Substitutions at the Interface Between an Antibody Fv and a DUF465 Protein

The target is a DUF465 domain-containing protein from Methylobacterium, or possibly one domain of it: MVNAQDKANAALLIAEADRLERLADEMAADSTRHCGGTAEKLRGLKQAHLVRMEAQGLREKAERLTS

The starting binder is an antibody Fv: VH: QVQLVQSGAEVKKPGSSVKVSCKASGGSVRESFVSWVRQAPGQGLEWMGWILPILELENYAQKFQGRVIITADESSNTAYMELNSLKSEDTAVYYCAKGPDGEIFQALADGSIYFNIWGQGTMVTVSS VL: DIVLTQTPLSLPVSLGDQASISCRSSQSLLRSNGNNTLHWYLQKPGQSPKLLIYKASNRASGVPDRFSGSGSGTDFTLKISRVEAEDLGVYFCSQATTTQPITFGAGTKLELK

Backbone model:
């Protein structure tokens, strides 16, 4: 049985995951706009990916709280 | 043309391990997403994991976490999948699949990947 | 994990028929840049899967224009305008992102009546 506290905690995790996805989108866009070398662009895109992985982890945690 | 050629069929006993190779010609394992997907007889497709060697990134399906190891040897342009602690339900055809060369920037930017080249498959049979 | 539900699971046809295959996703596959992370593969009997359509609507190299993909978000469709013998086999939809477990639909077997 999912209680009100678990629902509230899951909503907070989803909100943080959403914030991290927006940050990752900004980081990726920033990296693709630069005229720097290939290695710098890949590094920026890797960092955006790692932020998206953190967001995914939060979503999975929220799912466990409400399942 | 890009091709993926896999190692030959294997017959294994329960509890053993298998390591399947996937050699690319005409493309780059280092600079591509390389995924492993299996298909049990008469069944659908089941994703196991992928690697992107140039950035040392990987992702594994939870079901296989701890049992599967996906690696690459850049000098031979070959990817490998090792599956440990084999059980009869691991009997399947194992495919390697590779994303397009030159698309890793777009893939990382928008988070979307797809596999345009597939190996011929490797049958692994696990029986006593 | 994202569940992909394909309908129908079996699609008997006559050659020359129009065929339509549906894939419904348990979550939106639409990315912020407007792309959908939904792809279609064909596995002909005895062969490995081959990419047909990527990002919902883009035909892969060498795929005839009788194949078209459409849809966005949670509902996607693959259409074949005139089925030929070489089109027979099992069609899989797949969603694939860098962060989520990659999943496939159960497949739709396109077969002769």
């Amino acid at each position: 049985m999912v209680n009100a506290q678990d629902k509230a905690n899951a909503a907070l995790l989803i909100a943080e995951a959403d914030r991290l996805e927006r940050l990752a989108d900004e980081m990726a866009a920033d990296s693709t706009r630069h005229c720097g070398g290939t290695a710098e662009k890949l590094r920026g895109l890797k960092q955006a990916h790692l932020v998206r992985m953190e967001a995914q982890g939060l979503r999975e945690k929220a799912e466990r709280l409400t399942s | 043309q890009v091709q993926l050629v896999q190692s030959g069929a294997e017959v294994k006993k329960p509890g053993s391990s298998v390591k399947v190779s996937c050699k690319a010609s005409g493309g780059s394992v280092r600079e591509s997403f390389v995924s492993w997907v299996r298909q049990a007889p008469g069944q659908g497709l089941e994703w196991m994991g992928w690697i992107l060697p140039i950035l040392e990134l990987e992702n594994y399906a939870q079901k296989f976490q701890g049992r599967v190891i996906i690696t690459a040897d850049e000098s031979s342009n070959t990817a490998y999948m090792e599956l440990n602690s084999l059980k009869s339900e691991d009997t399947a055809v194992y495919y390697c699949a590779k994303g397009p060369d030159g698309e890793i920037f777009q893939a990382l930017a928008d988070g979307s990947i797809y596999f345009n080249i597939w190996g011929q498959g490797t049958m692994v049979t696990v029986s006593s | 994990d994202i569940v992909l539900t394909q309908t129908p699971l079996s699609l008997p046809v006559s050659l020359g028929d129009q065929a339509s295959i549906s894939c419904r996703s348990s979550q939106s596959l639409l990315r912020s840049n407007g792309n959908n992370t939904l792809h279609w593969y064909l596995q002909k009997p005895g062969q490995s899967p081959k990419l047909l359509i990527y990002k919902a609507s883009n035909r892969a190299s060498g795929v005839p224009d009788r194949f078209s993909g459409s849809g966005s978000g949670t509902d996607f469709t693959l259409k074949i305008s005139r089925v030929e013998a070489e089109d027979l086999g099992v069609y899989f939809c797949s969603q694939a992102t860098t962060t989520q477990p990659i999943t496939f639909g159960a497949g739709t077997k396109l077969e002769l009546k």

Binder residues carry the prefix H: for the heavy chain or L: for the light chain, and unprefixed residues belong to the target. Numbering is sequential along each chain and follows no antibody scheme. Nothing here is measured in a laboratory: every structure and every outcome is a computed prediction.

The site is largely helical, with nonpolar side chains set among charged ones. In CDR-H2, H:Trp50 lies against His49, H:Leu57 against Lys46 and His49, and H:Leu55 against Leu42 and Lys46. In CDR-H3, H:Ile104, H:Phe105 and H:Leu108 together cover Leu42 and Leu45, while H:Ala109 makes a backbone hydrogen bond to Arg52. On the light chain, L:Ser32 hydrogen-bonds to Asp25, L:Thr99 rests on Arg52 and Met53, and L:Arg31 sits near the like charge of Arg52. Each design is made from, and compared with, the best so far, called the incumbent.

The first design, H:p.Phe105Leu, leaves predicted binding about the same and is not retained. Leucine keeps the ring's contacts with Lys41, Leu42 and Leu45 and gives up the one with Thr38. A smaller nonpolar side chain appears sufficient here.

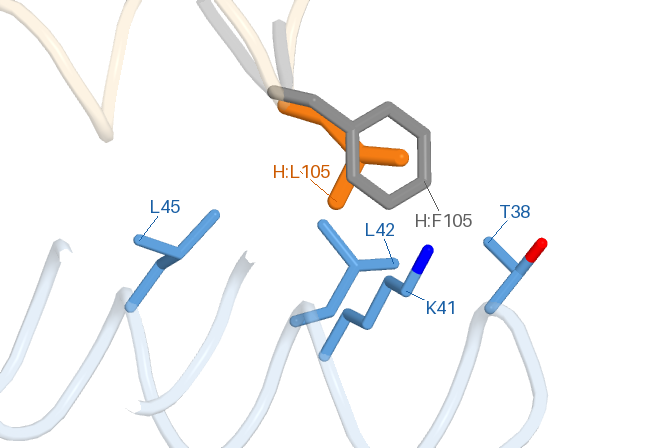
H:p.Phe105Leu beside Thr38, Lys41, Leu42 and Leu45, with the old side chain gray, the new one orange and target residues blue. Here and below, any dashes link polar atoms that lie close in one sampled model; some don't hold up in repeat predictions, and the text doesn't count them.

With H:p.Trp50Thr and L:p.Thr98Tyr, the Fv is far less likely to bind, by the model. In the incumbent, the tryptophan lies on His49, and L:Thr98 in CDR-L3 only grazes His49 and Met53. The variant cannot be placed reliably, so losing the indole and crowding the site with tyrosine both remain possible causes.

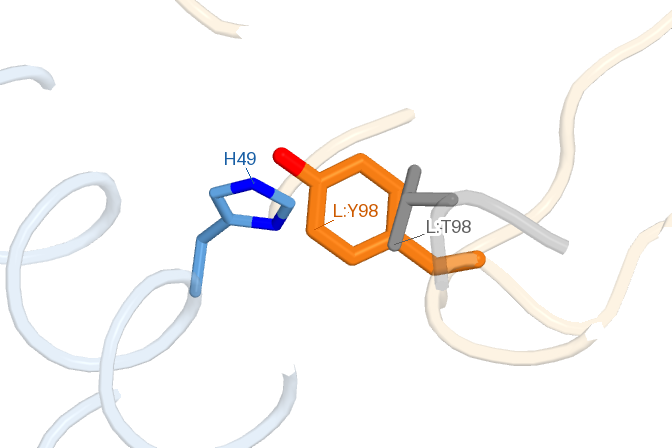
L:p.Thr98Tyr beside His49.

The CDR-H2 pair H:p.Ile54Pro and H:p.Leu55Ile is predicted to weaken binding. H:Ile54 only brushes Leu42, but H:Leu55 contacts Leu42 and Lys46 and makes a backbone hydrogen bond to the latter. Neither replacement holds a steady contact, and the Fv shifts on the target. Proline and beta-branched isoleucine both restrict the backbone, so either may reshape the loop.

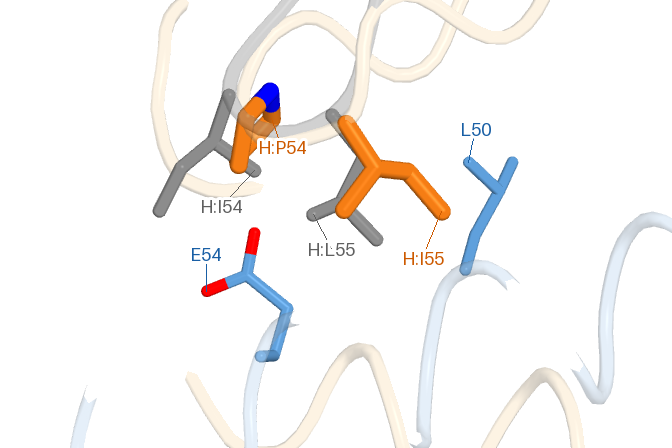
H:p.Ile54Pro and H:p.Leu55Ile with Leu50 and Glu54, the old binder laid onto the new pose.

H:p.Ala109Gly has no appreciable effect on the predicted stability of the complex, and the starting Fv remains the incumbent. The hydrogen bond to Arg52 survives, as a backbone interaction can, and the alanine methyl seems to add little.

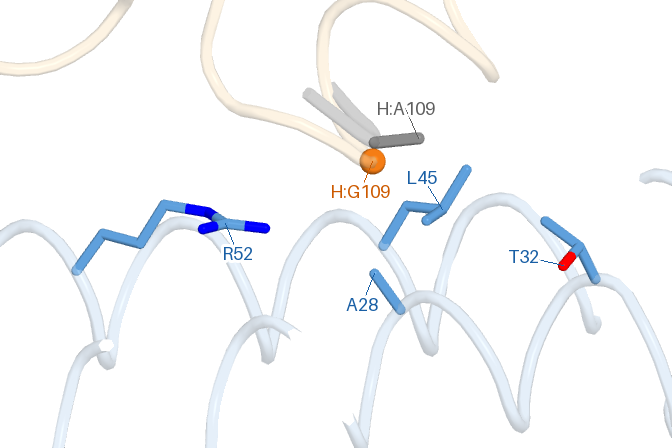
H:p.Ala109Gly with Ala28, Thr32, Leu45 and Arg52.

Combining H:p.Ser112Ala with H:p.Asn116Gln is predicted to stabilize the complex, and this design becomes the incumbent. Neither CDR-H3 position touches the target consistently before or after, so the contacts do not explain the gain. An indirect effect on loop shape is possible, from either substitution.

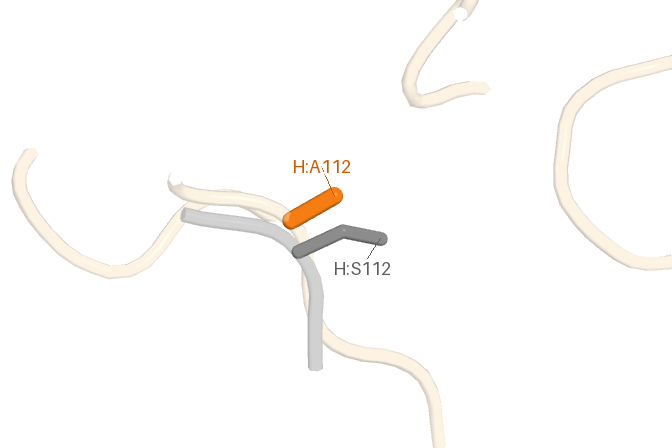
H:p.Ser112Ala, with no target residue near enough to draw.

The next design adds H:p.Pro100Ser and H:p.Ile104Thr, which together are predicted to strengthen binding and are carried forward. H:Ser100, like the proline, has no steady target contact, and H:Thr104 gives up the isoleucine's contact with Leu42. Elsewhere, H:Ile54 settles onto Leu42 and L:Asn33 meets Asp25, forming a backbone hydrogen bond, while H:Trp50 leaves His49. A change in CDR-H3 flexibility may let the other loops seat differently, though neither substitution can be credited alone.

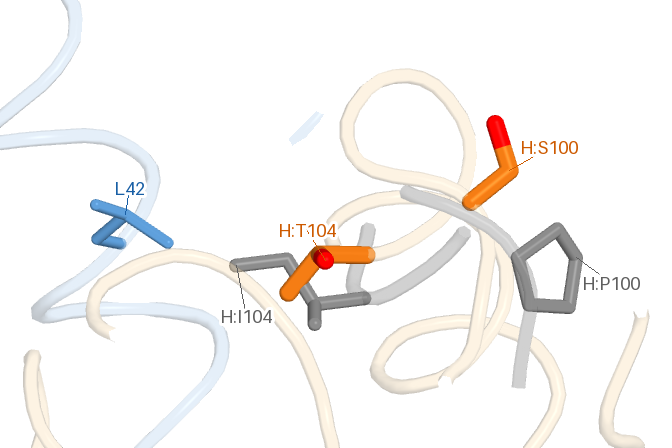
H:p.Pro100Ser and H:p.Ile104Thr with Leu42.

H:p.Leu108Phe with H:p.Ala109Tyr is predicted to destabilize the complex severely. In the incumbent, H:Leu108 rests on Leu45, and both positions make backbone hydrogen bonds to Arg52. No dependable arrangement emerges for the variant. Where the main chain runs this close to the target, there may be too little room for two aromatic rings.

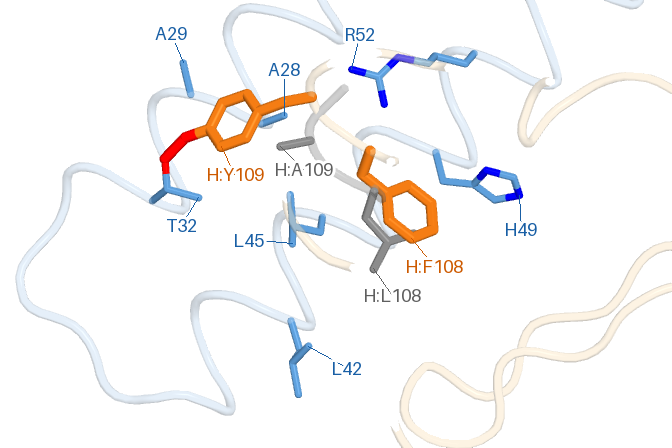
H:p.Leu108Phe and H:p.Ala109Tyr amid Ala28, Thr32, Leu45, His49 and Arg52.

Made on the present incumbent, H:p.Phe105Leu gives an Fv that is more likely to bind, by the model, and it is kept. As before, leucine retains Lys41, Leu42 and Leu45 and loses Thr38, but this time H:Trp50 also regains His49. That contact was already present when the same substitution was neutral, which may partly explain the difference. The value of a substitution can depend on its background.

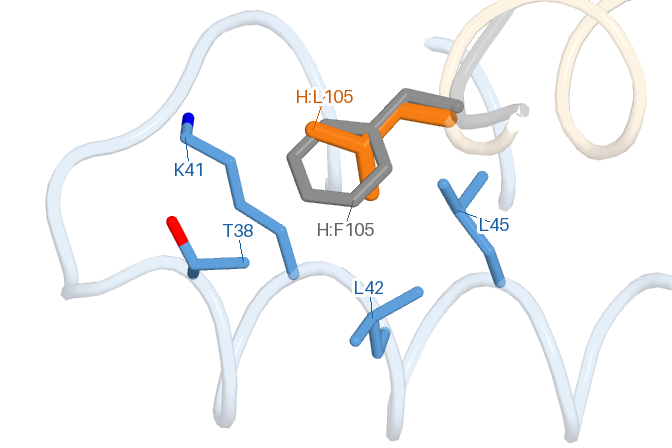
H:p.Phe105Leu with Thr38, Lys41, Leu42 and Leu45.

A design bearing H:p.Leu57Gln and H:p.Leu108Asp is predicted to weaken binding greatly. The incumbent's H:Leu57 lies along Lys46 and His49, and its H:Leu108 covers Leu45. Polar replacements plausibly spoil this packing, but the variant's placement is too uncertain to show how.

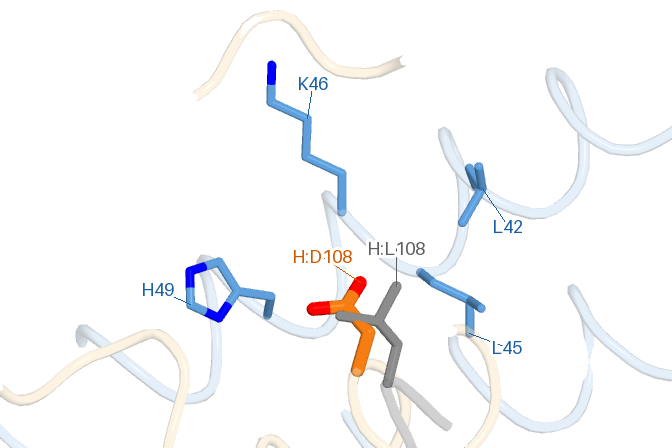
H:p.Leu108Asp with Leu42, Leu45, Lys46 and His49.

H:p.Leu108Gln alone makes the Fv much less likely to bind, by the model. Glutamine preserves the backbone hydrogen bond to Arg52 but loses Leu45. H:Leu55 takes up Leu45 and lets go of Lys46, H:Trp50 parts from His49, and a new salt bridge between L:Arg31 and Asp25 does not compensate. Because the backbone bond at H:Gln108 persists, the loss points to leucine's nonpolar side chain, which may also keep CDR-H2 in register.

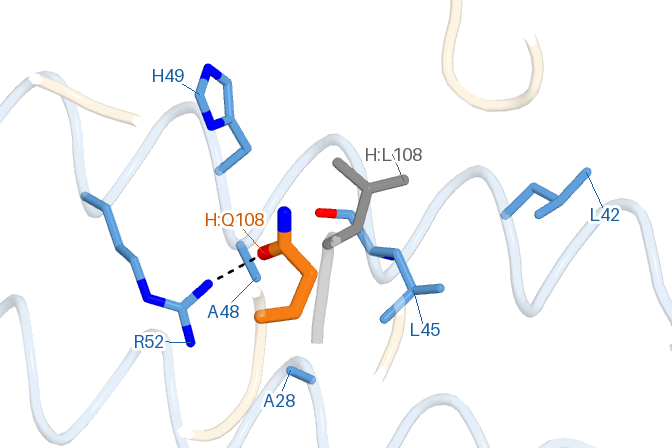
H:p.Leu108Gln with Ala28, Leu42, Leu45, Ala48, His49 and Arg52.

Pairing H:p.Leu108Gln with L:p.Asn33Tyr is predicted to destabilize the complex greatly. Besides the leucine on Leu45, this replaces the CDR-L1 asparagine that lies against Asp25 and makes a backbone hydrogen bond to it. The model finds no convincing complex. Since the glutamine is very damaging alone, little can be concluded about the tyrosine.

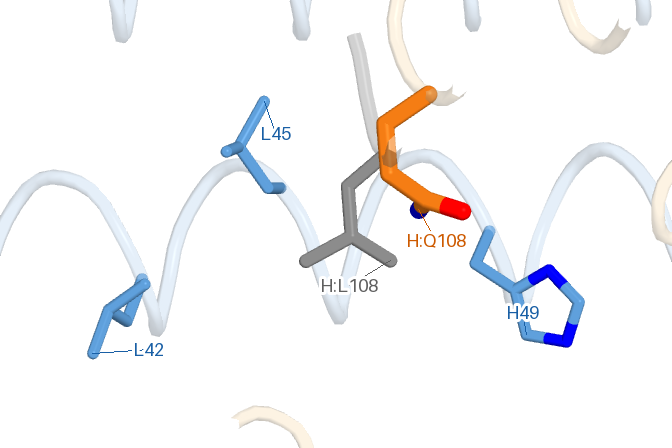
H:p.Leu108Gln beside Leu42, Leu45 and His49.

The light-chain substitutions L:p.Ser32Asp and L:p.Thr99Ser are predicted to weaken binding. L:Asp32 lies against Arg22 and lacks the serine's hydrogen bond to Asp25, perhaps because the two carboxylates repel, and L:Asn33 loses its bond to Asp25 too. L:Ser99, a methyl smaller than threonine, keeps Arg52 and Met53 but loses the incumbent's contact with Gln56. A salt bridge from L:Arg31 to Asp25 and a hydrogen bond from L:Thr98 to His49 appear without making up the difference.

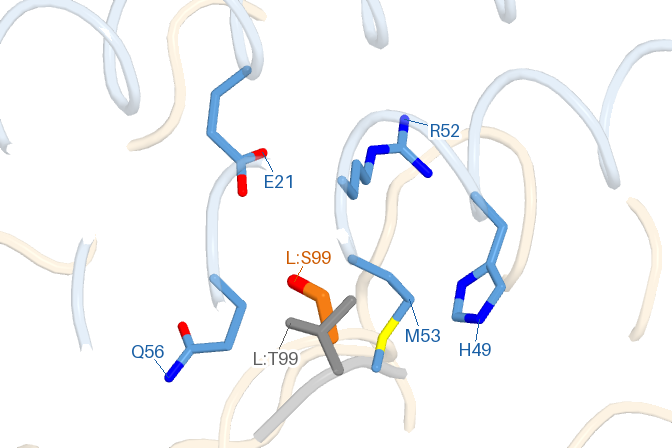
L:p.Thr99Ser with Glu21, His49, Arg52, Met53 and Gln56.

With H:p.Gly111Ala and L:p.Ser32Asn, the Fv is about as likely to bind, by the model, and the incumbent stands. Alanine rests on Arg52, which glycine hardly reaches. The asparagine only skims Asp18, Glu21, Arg22 and Asp25, losing the serine's hydrogen bond, while L:Asn33 leaves Asp25 and H:Trp50 leaves His49. Either the new packing offsets these losses or those contacts contribute little.

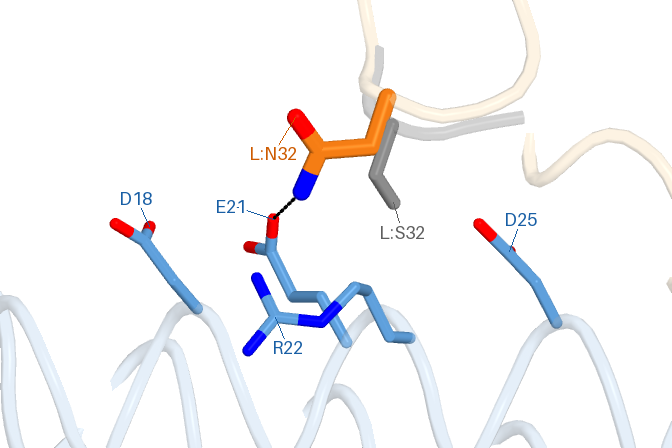
L:p.Ser32Asn with Asp18, Glu21, Arg22 and Asp25.

Together, H:p.Asp110Glu and L:p.Arg31Gly are predicted to destabilize the complex. Either acidic side chain makes only glancing contact with Arg52. Glycine removes the positive charge near Arg52, but also the salt bridge that L:Arg31 forms with Glu21 in the incumbent, and L:Asn33 disengages from Asp25. The arginine may therefore be worth its repulsion, although its effect is not isolated.

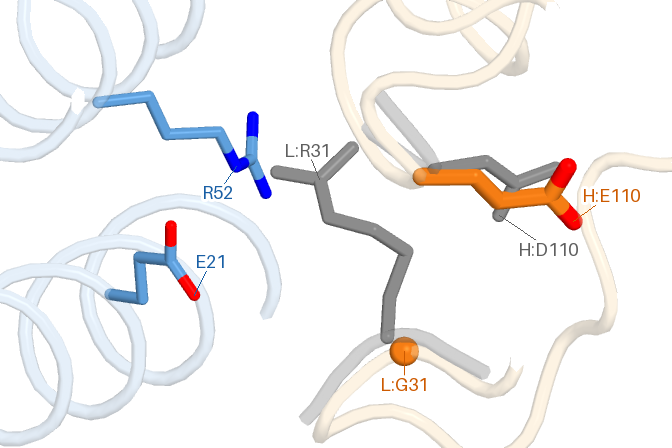
H:p.Asp110Glu and L:p.Arg31Gly with Glu21 and Arg52.

The adjacent substitutions H:p.Leu108Asp and H:p.Ala109Asp are predicted to weaken binding sharply. Acidic residues might seem suited to nearby Arg52, but the incumbent bonds to it through the backbone and presents the leucine side chain to Leu45. No trustworthy structure results, and the cost of burying carboxylates is a plausible reason.

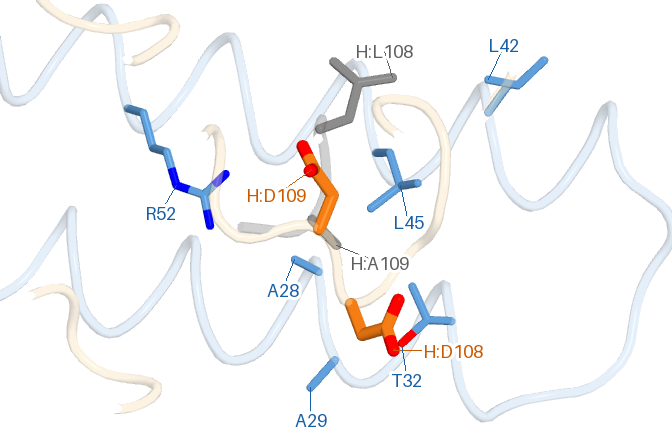
H:p.Leu108Asp and H:p.Ala109Asp near Ala28, Thr32, Leu45 and Arg52, the variant laid onto the earlier design's pose.

By itself, H:p.Leu108Asp leaves the Fv far less likely to bind, by the model. Aspartate holds neither Leu45 nor Arg52. As with glutamine, H:Leu55 moves onto Leu45 and H:Trp50 loses His49, and here both H:Leu55 and H:Leu57 cease to pack against Lys46. This substitution could alone account for the losses in the paired designs that contain it.

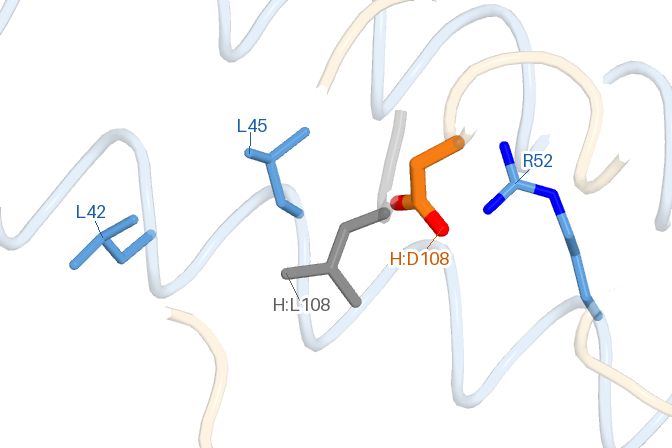
H:p.Leu108Asp with Leu42, Leu45 and Arg52.

Introducing H:p.Leu55Phe and H:p.Leu108Ser is predicted to destabilize the complex severely. The leucines being replaced cover Leu42, Leu45 and Lys46 between them, and the variant has no well-defined placement. Serine is probably too small and polar for Leu45, in keeping with the other polar replacements, while the phenylalanine's share is unknown.

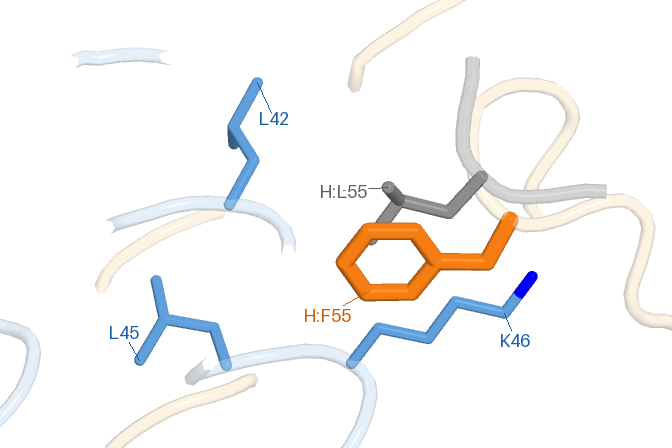
H:p.Leu55Phe with Leu42, Leu45 and Lys46.

The best design overall carries H:p.Pro100Ser, H:p.Ile104Thr, H:p.Phe105Leu, H:p.Ser112Ala and H:p.Asn116Gln. It is far more likely to bind than the starting Fv, by the model, although its interface is predicted with only moderate confidence. Its sequence is: VH: QVQLVQSGAEVKKPGSSVKVSCKASGGSVRESFVSWVRQAPGQGLEWMGWILPILELENYAQKFQGRVIITADESSNTAYMELNSLKSEDTAVYYCAKGSDGETLQALADGAIYFQIWGQGTMVTVSS VL: DIVLTQTPLSLPVSLGDQASISCRSSQSLLRSNGNNTLHWYLQKPGQSPKLLIYKASNRASGVPDRFSGSGSGTDFTLKISRVEAEDLGVYFCSQATTTQPITFGAGTKLELK

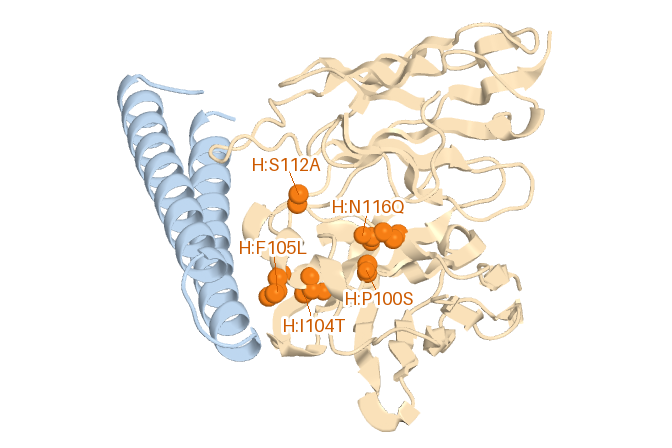
The whole final complex, with the target pale blue, the binder pale orange and side chains that differ from the start as orange spheres.

For this target, the predictions favor a binder that lays medium-sized aliphatic side chains over Leu42, Leu45 and the neighboring lysines. The clearest preference is for leucine at H:108, where glutamine and aspartate are each very damaging, and phenylalanine and serine fare badly in combination with other substitutions. H:Ile54, H:Leu55, H:Leu57 and H:Leu105 extend this nonpolar surface, with H:Trp50 on His49. Arg52 is held by backbone hydrogen bonds from H:108 and H:109, and at the latter a residue as small as alanine or glycine suffices.

On the light chain, with evidence only from paired substitutions, the predictions favor L:Arg31 opposite Glu21, neutral polar residues at L:32 and L:33 beside Asp25, and L:Thr99 against Arg52, Met53 and Gln56. They disfavor polar or charged groups facing Leu45 and, less certainly, aromatic bulk at H:108 and H:109, backbone restriction at H:54 and H:55, and an acidic residue next to Asp25. All the retained substitutions lie in CDR-H3, and most end up without steady target contact, so the predictions favor keeping the nonpolar core while varying the loop residues around it.